Minibinder substitutions against a Sphingomonadaceae protein-glutamate methylesterase

Target methylesterase: MFFHSLPPKIGVPILVTQHLPPAFMSVFARQLGSAALRPCWVAENGMKLEADQVFVAPGEKHLSVERREDGTYARLSSRPARSGCCPSVDPMFDSAAREFGAGALGVVLTGMGRDGADGAAKLVACGGAVIAQDEDSSAVWGMPRAVTDAGLIAASGSPGELADLVAQRLERD

Starting minibinder, 82 residues: SREIVLEELRKAQRILEGVDPEEFTPEGVVEKLSPGAEVLLENAGPEVAFSIIDVFLFPMPQYTLEDYRDAVSDLIRFFERQ

Folding the sequences together gives this model.
Amino acid sequence: MFFHSLPPKIGVPILVTQHLPPAFMSVFARQLGSAALRPCWVAENGMKLEADQVFVAPGEKHLSVERREDGTYARLSSRPARSGCCPSVDPMFDSAAREFGAGALGVVLTGMGRDGADGAAKLVACGGAVIAQDEDSSAVWGMPRAVTDAGLIAASGSPGELADLVAQRLERD
Amino acid sequence: SREIVLEELRKAQRILEGVDPEEFTPEGVVEKLSPGAEVLLENAGPEVAFSIIDVFLFPMPQYTLEDYRDAVSDLIRFFERQ
């Protein structure tokens, strides 16, 4: 599993968008926090995004990031996303590209549909990187396939391999 | 367990094969798939539980009929490798 394989201290916040009904977001966040061995929150608007913690998009709202002079903060929106999904990966990736440029890293894991492909293009255009789960390890190879077929990824692999790549990139930065 | 999961996934695949593309909606497909979700969630294990919720219980407006057919096909292959 991707989160279990990440080192406990990576020096950055982790934002997660998962396509789930609102009723499942608290359960998802608890299970993700257990797997990641770090604090995990269902994000609230204006919540400060502390390093080495995980922040999950709530149901029925998109999670974006906003930089301020004293840190990085969650921004929630109900505005429709291009994909039609809510929560949607695209607004999250768009905001990361805008706020962090070459410092942004997108990770696309198992999922149905193609949400995230437009945002991944913006990440890459701004100098950031996108990596994706491979077909063999994916329960549903929809979203990872979309970014892979569009030529947007720097690497693909199993969840453990992707976690290693994240750790390697963050050690260089 | 695995055999129970595969049986339910193959039922879902047959349901999707019978869907008229001109009458397709994500909500309509999920109504047909959702009766199988409990068996899948009880037997598939925690790693895939949220994928099963997404596919079988949570229609999103942008999902296409091919997205559903591909997702169920992917899940069958995933469990066949187990």

The binder met the target through its third and fourth helices and the loop between them. Helix 3 covered a hydrophobic patch formed by target L20, P21, F24 and F28, and the loop ran past target H19, S83, C85 and C86. Helix 4 lay across target M112, A139 and V140, with salt bridges to target R114 and E135.

All structures and binding effects here were predicted rather than measured, and may be mistaken. Each round was built on and compared with the template, the best design up to that point.

Round 1 tried L75R, which was strongly disfavored by the calculation. Binder L75 had rested against target A139 and V140, with a backbone hydrogen bond to A139. The arginine lost that bond and lay against target M112 and V140, and the binder shifted. A long, charged side chain probably suited this nonpolar surface poorly.

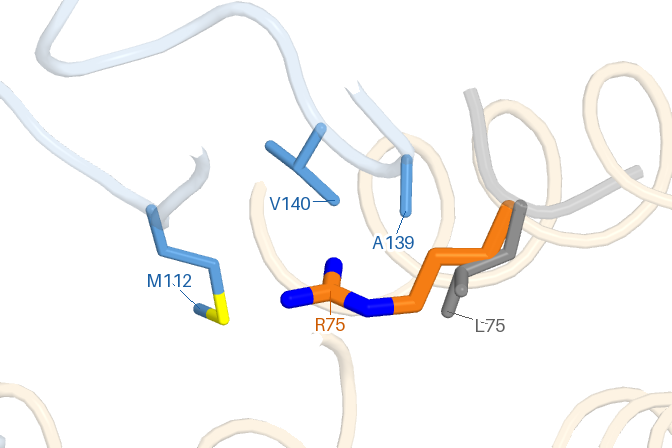
L75R beside target M112, A139 and V140, with the old side chain in gray, the new one in orange and target residues in blue. These views use one predicted model apiece and draw its polar contacts as dashes; some don't hold up in repeat predictions, and the text doesn't count them.

Y68H, in round 2, ranked about level with the template and was not kept. Histidine touched target M112 as tyrosine had, suggesting that either ring could supply this contact.

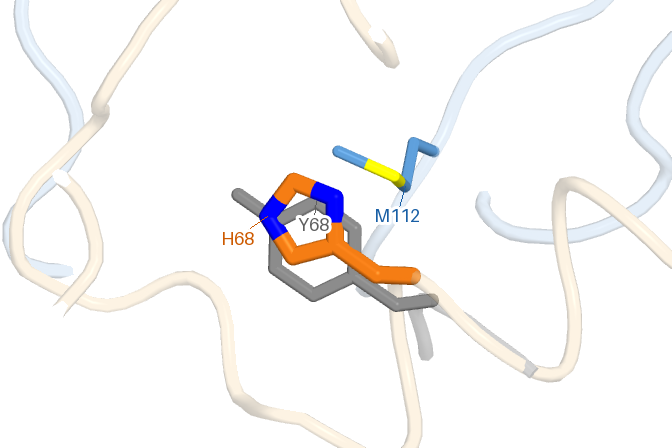
Y68H beside target M112.

In round 3, D54E was predicted to stabilize the complex. The aspartate had only grazed target H19 and M112. Glutamate settled against both, hydrogen bonding to H19 and to the M112 backbone, so its extra methylene apparently brought the carboxylate within reach. D54E entered the template.

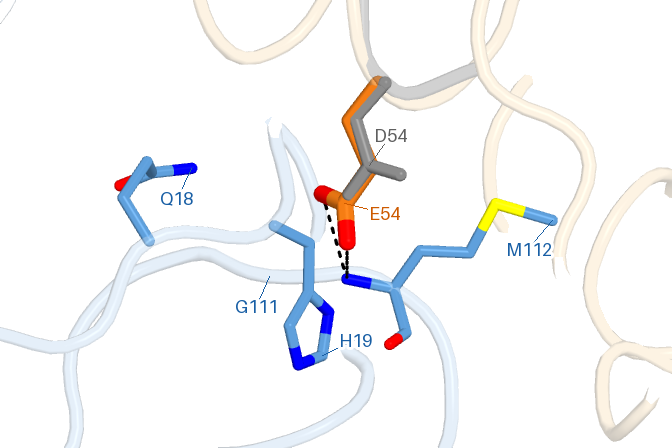
D54E with target Q18, H19, G111 and M112.

Round 4 introduced Q62G, and the calculation favored it. Glutamine had leaned on target S83 and G84, whereas glycine formed a backbone-to-backbone hydrogen bond with G84. Glycine allows backbone angles that other residues resist, which may have let the binder loop fit more closely. Q62G was carried forward.

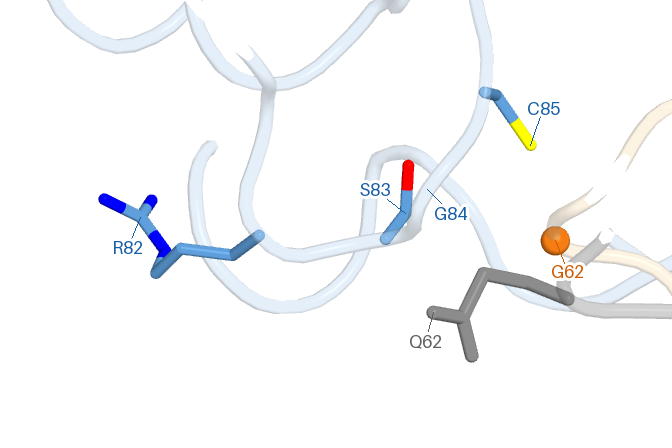
Q62G with target R82, S83, G84 and C85.

V55N+L75R, in round 5, was expected to be a much weaker binder. Binder N55 still touched target M112, and R75 kept the backbone bond to target A139 but lost leucine's nonpolar contacts. Binder E54 also lost its hydrogen bond to target H19. L75R had already fared badly alone, so the part played by V55N was unclear.

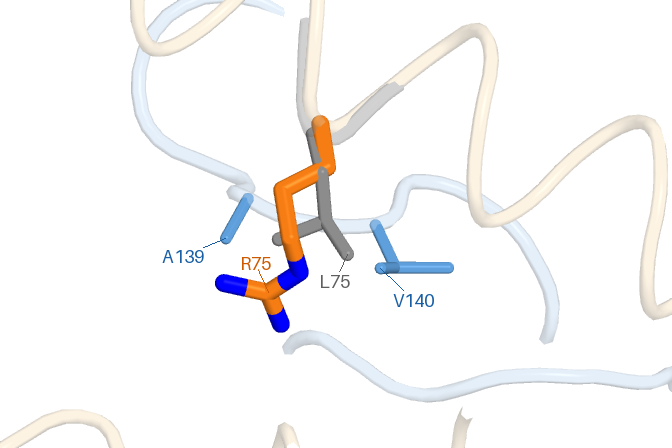
L75R with target A139 and V140.

Round 6 tested L75I, which ranked worse. Isoleucine preserved the backbone bond to target A139 and the contact with target V140, but no longer nestled against A139. Since it branches closer to the backbone than leucine, shape seemed to matter here as well as hydrophobicity.

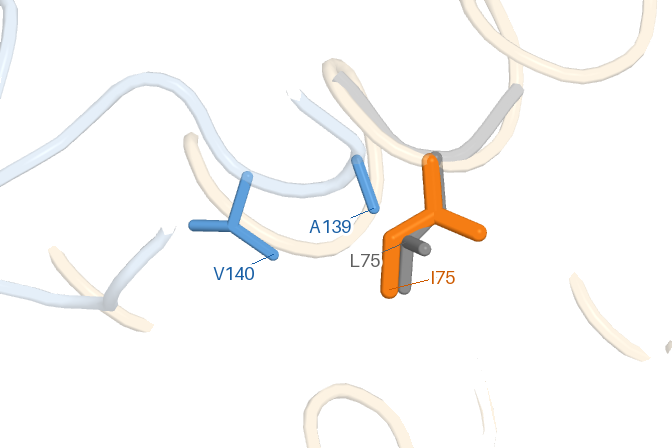
L75I with target A139 and V140.

In round 7, M60P+L75F was predicted to destabilize the complex greatly. Proline kept methionine's contacts with target H19 and C85 but lost C86, while phenylalanine retained leucine's partners. Binder E54 lost its bond to the target M112 backbone. A stiffer loop or a bulkier ring could have been responsible, and the pairing did not separate them.

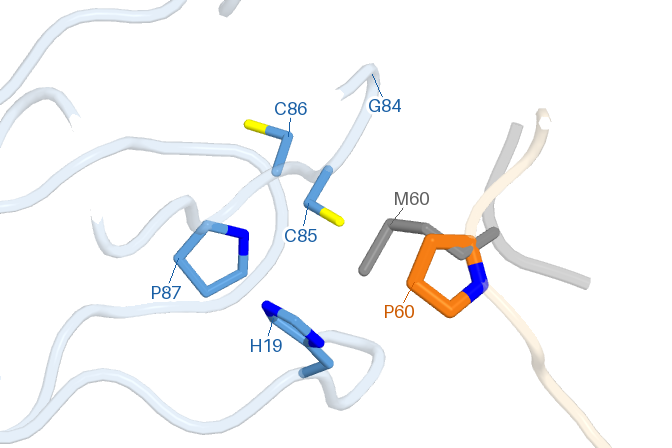
M60P with target H19 and G84 through P87.

V48T+M60Q followed in round 8 and ranked better. Binder position 48 remained at the fringe of target A139. At position 60, glutamine gave up methionine's contact with target H19, stayed against target C85 and hydrogen bonded to the C86 backbone. That bond was a plausible source of the gain, although neither substitution was tested alone. Both joined the template.

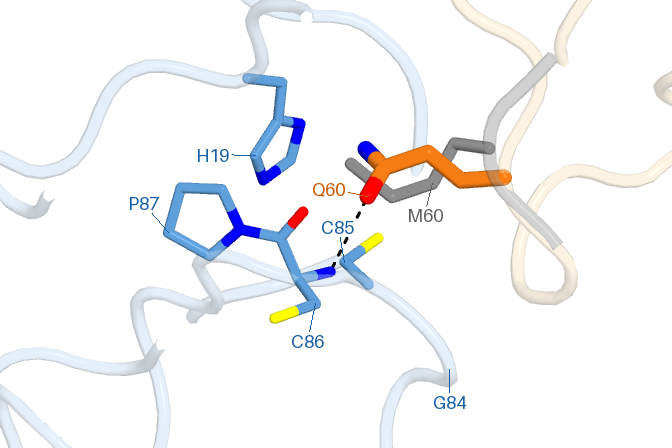
M60Q with target H19 and G84 through P87.

Round 9 made A71V, which was expected to hurt considerably. Valine touched target M112 and V140 just as alanine had, but binder V55 came away from M112 and binder G62 lost its bond to target G84. The added bulk may have propped the surfaces apart.

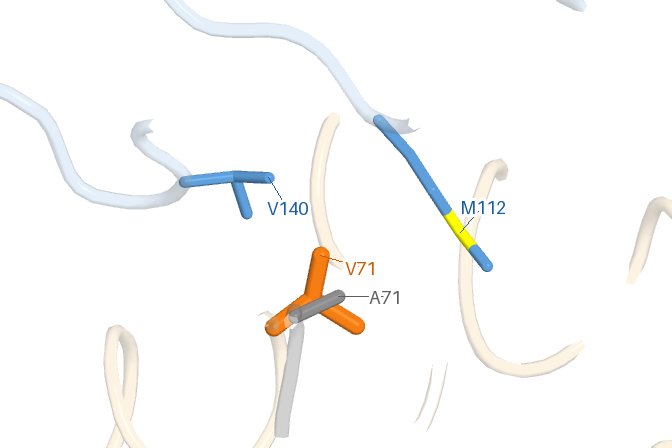
A71V with target M112 and V140.

E54M, in round 10, was disfavored by the calculation. Methionine spread across target H19, G111, M112 and V140 but made neither of glutamate's hydrogen bonds. Broader contact apparently did not make up for the missing polar interactions.

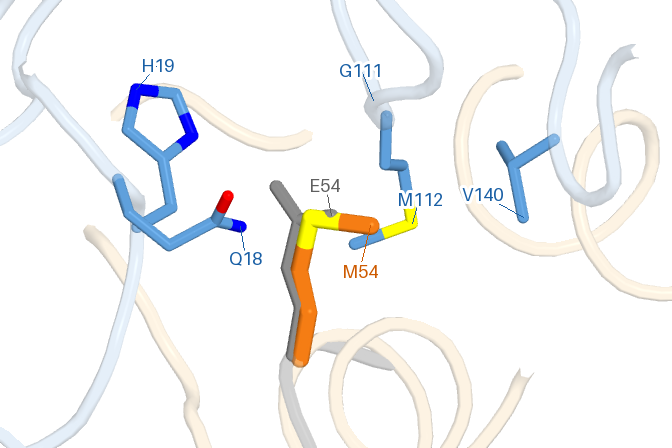
E54M with target Q18, H19, G111, M112 and V140.

Round 11 combined F50T+A71I and ranked far worse. Threonine kept phenylalanine's contacts with target L20 and F28 but no longer reached Q31, and isoleucine stayed on target M112 and V140. The losses elsewhere matched those of A71V, which suggested crowding at binder position 71 without excluding a cost from F50T.

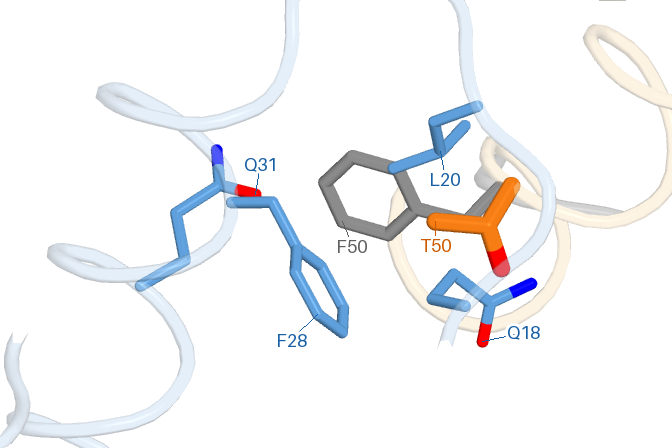
F50T with target Q18, L20, F28 and Q31.

With V55K+P61N in round 12, the design was expected to bind much more weakly. Lysine extended valine's contact with target M112 to V140, while binder position 61 still only brushed target G84. Binder E54 lost its hold on target M112. A charge on this nonpolar surface may have been disruptive, but so might removing the loop's proline.

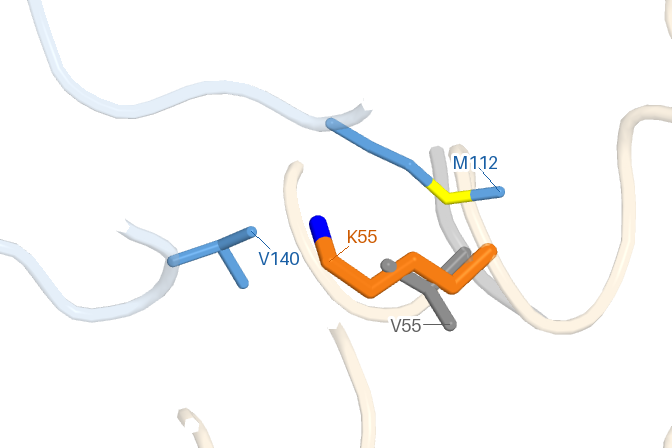
V55K with target M112 and V140.

D74W, in round 13, was predicted to be strongly destabilizing. Aspartate had lain against target V140 and W141 and hydrogen bonded to the W141 backbone. Tryptophan met target A139 instead, the binder moved, and binder E54 lost its hydrogen bonds. The large ring probably could neither fit the same space nor replace the carboxylate as an acceptor.

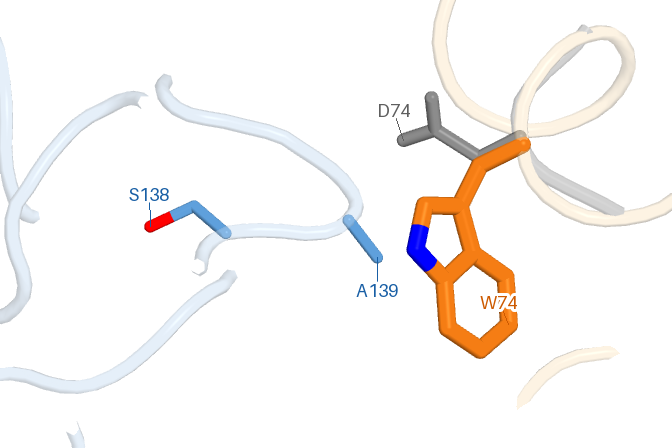
D74W with target S138 and A139, the old binder superimposed on the new pose.

Round 14 tried I4L, which left the ranking essentially unchanged. This position in binder helix 1 made no lasting contact with the target as either residue. The template kept isoleucine.

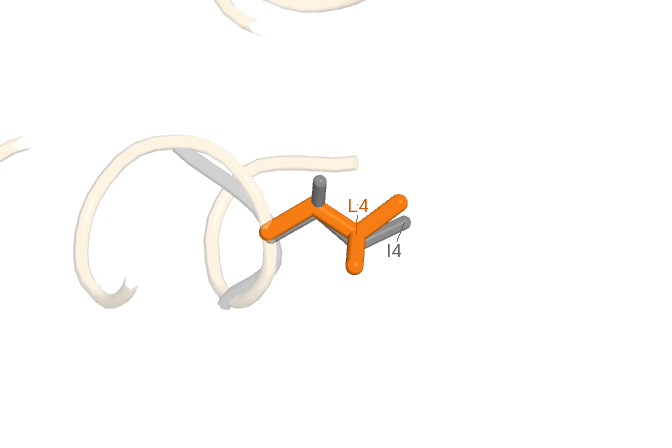
I4L, with no target residue near enough to be drawn.

In round 15, F58Q was expected to hurt. Phenylalanine had covered target H19, L20 and P21, and glutamine held only L20 and P21. The bond from binder G62 to target G84 also disappeared, so the ring may have helped to seat the binder loop.

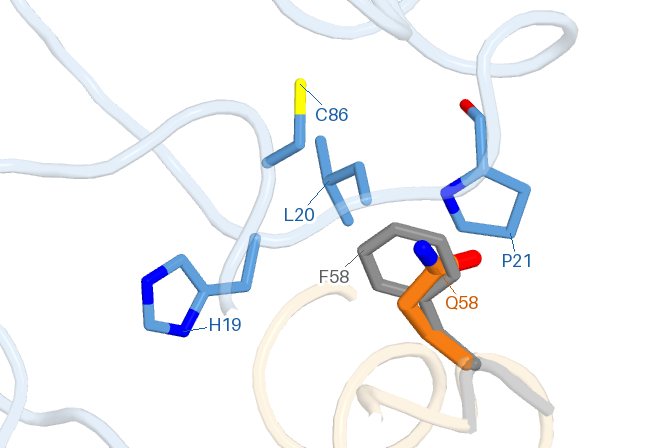
F58Q with target H19, L20, P21 and C86.

Round 16 introduced A71W, and the calculation heavily disfavored it. Tryptophan retained alanine's contacts with target M112 and V140, but binder E54 separated from M112 and binder G62 lost its bond to target G84. As with valine and isoleucine, the position seemed to lack room for a larger side chain.

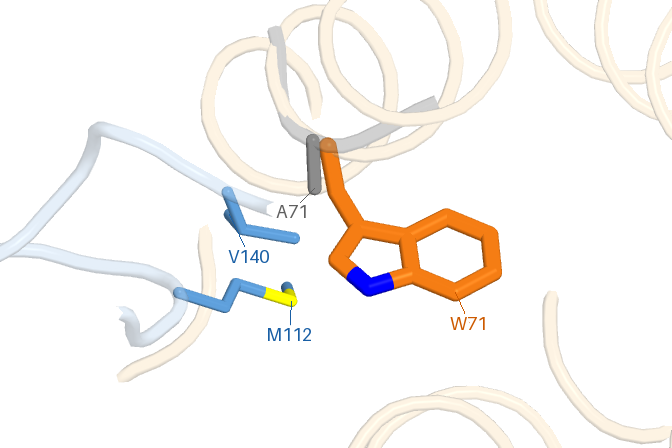
A71W with target M112 and V140.

F50Y, in round 17, was expected neither to help nor to hurt, and was not adopted. Tyrosine stayed against target L20 and F28 and turned the contact with target Q31 into a hydrogen bond. The contacts did not explain why that bond brought no gain.

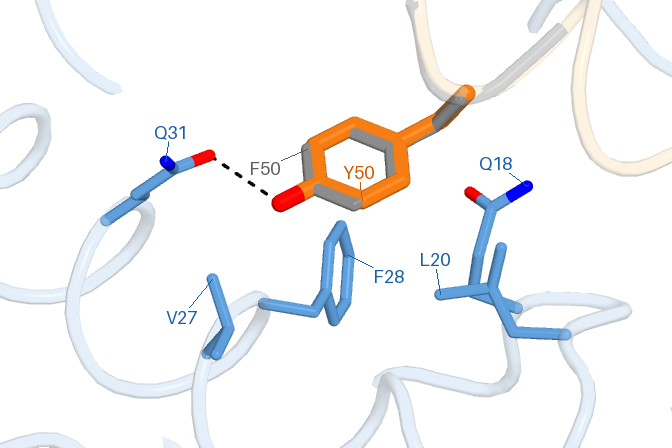
F50Y with target Q18, L20, V27, F28 and Q31.

The best design overall was the template from round 8, carrying V48T+D54E+M60Q+Q62G. It ranked far better than the start, and its interface was predicted with confidence.

Final sequence: SREIVLEELRKAQRILEGVDPEEFTPEGVVEKLSPGAEVLLENAGPETAFSIIEVFLFPQPGYTLEDYRDAVSDLIRFFERQ

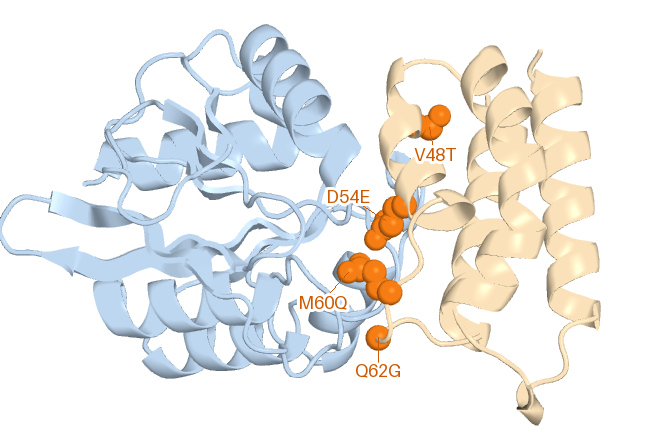
The final complex, with the target in pale blue, the binder in pale orange and the side chains that differ from the start as orange spheres.

Taken together, the predictions favored a binder that fitted closely over two nonpolar surfaces. On the target patch around L20, they favored an aromatic residue at binder position 58, alongside I53 and either phenylalanine or tyrosine at 50. Over target M112, A139 and V140, they favored a small alanine at binder position 71 and leucine at 75, accompanied by V55, Y63, F78 and either tyrosine or histidine at 68.

Around those surfaces, the predictions favored hydrogen bonds, mostly to the target backbone. Binder glutamate at 54 reached target H19 and M112, glycine at 62 paired with target G84, and aspartate at 74 held target W141. Glutamine at 60, favored together with threonine at 48, bonded to target C86. Binder D67, R77 and R81 formed salt bridges with target R114, E135 and D136, respectively, though their worth was not tested.

The predictions argued against added bulk at binder position 71, tryptophan at 74, arginine or isoleucine at 75, methionine at 54 and glutamine at 58. Polar or charged residues at 55, threonine at 50, proline at 60, asparagine at 61 and phenylalanine at 75 were also suspect, but appeared only in disfavored pairs. A substitution could keep its own contacts and still be costly, so the favored designs were those that also preserved the hydrogen bonds around it.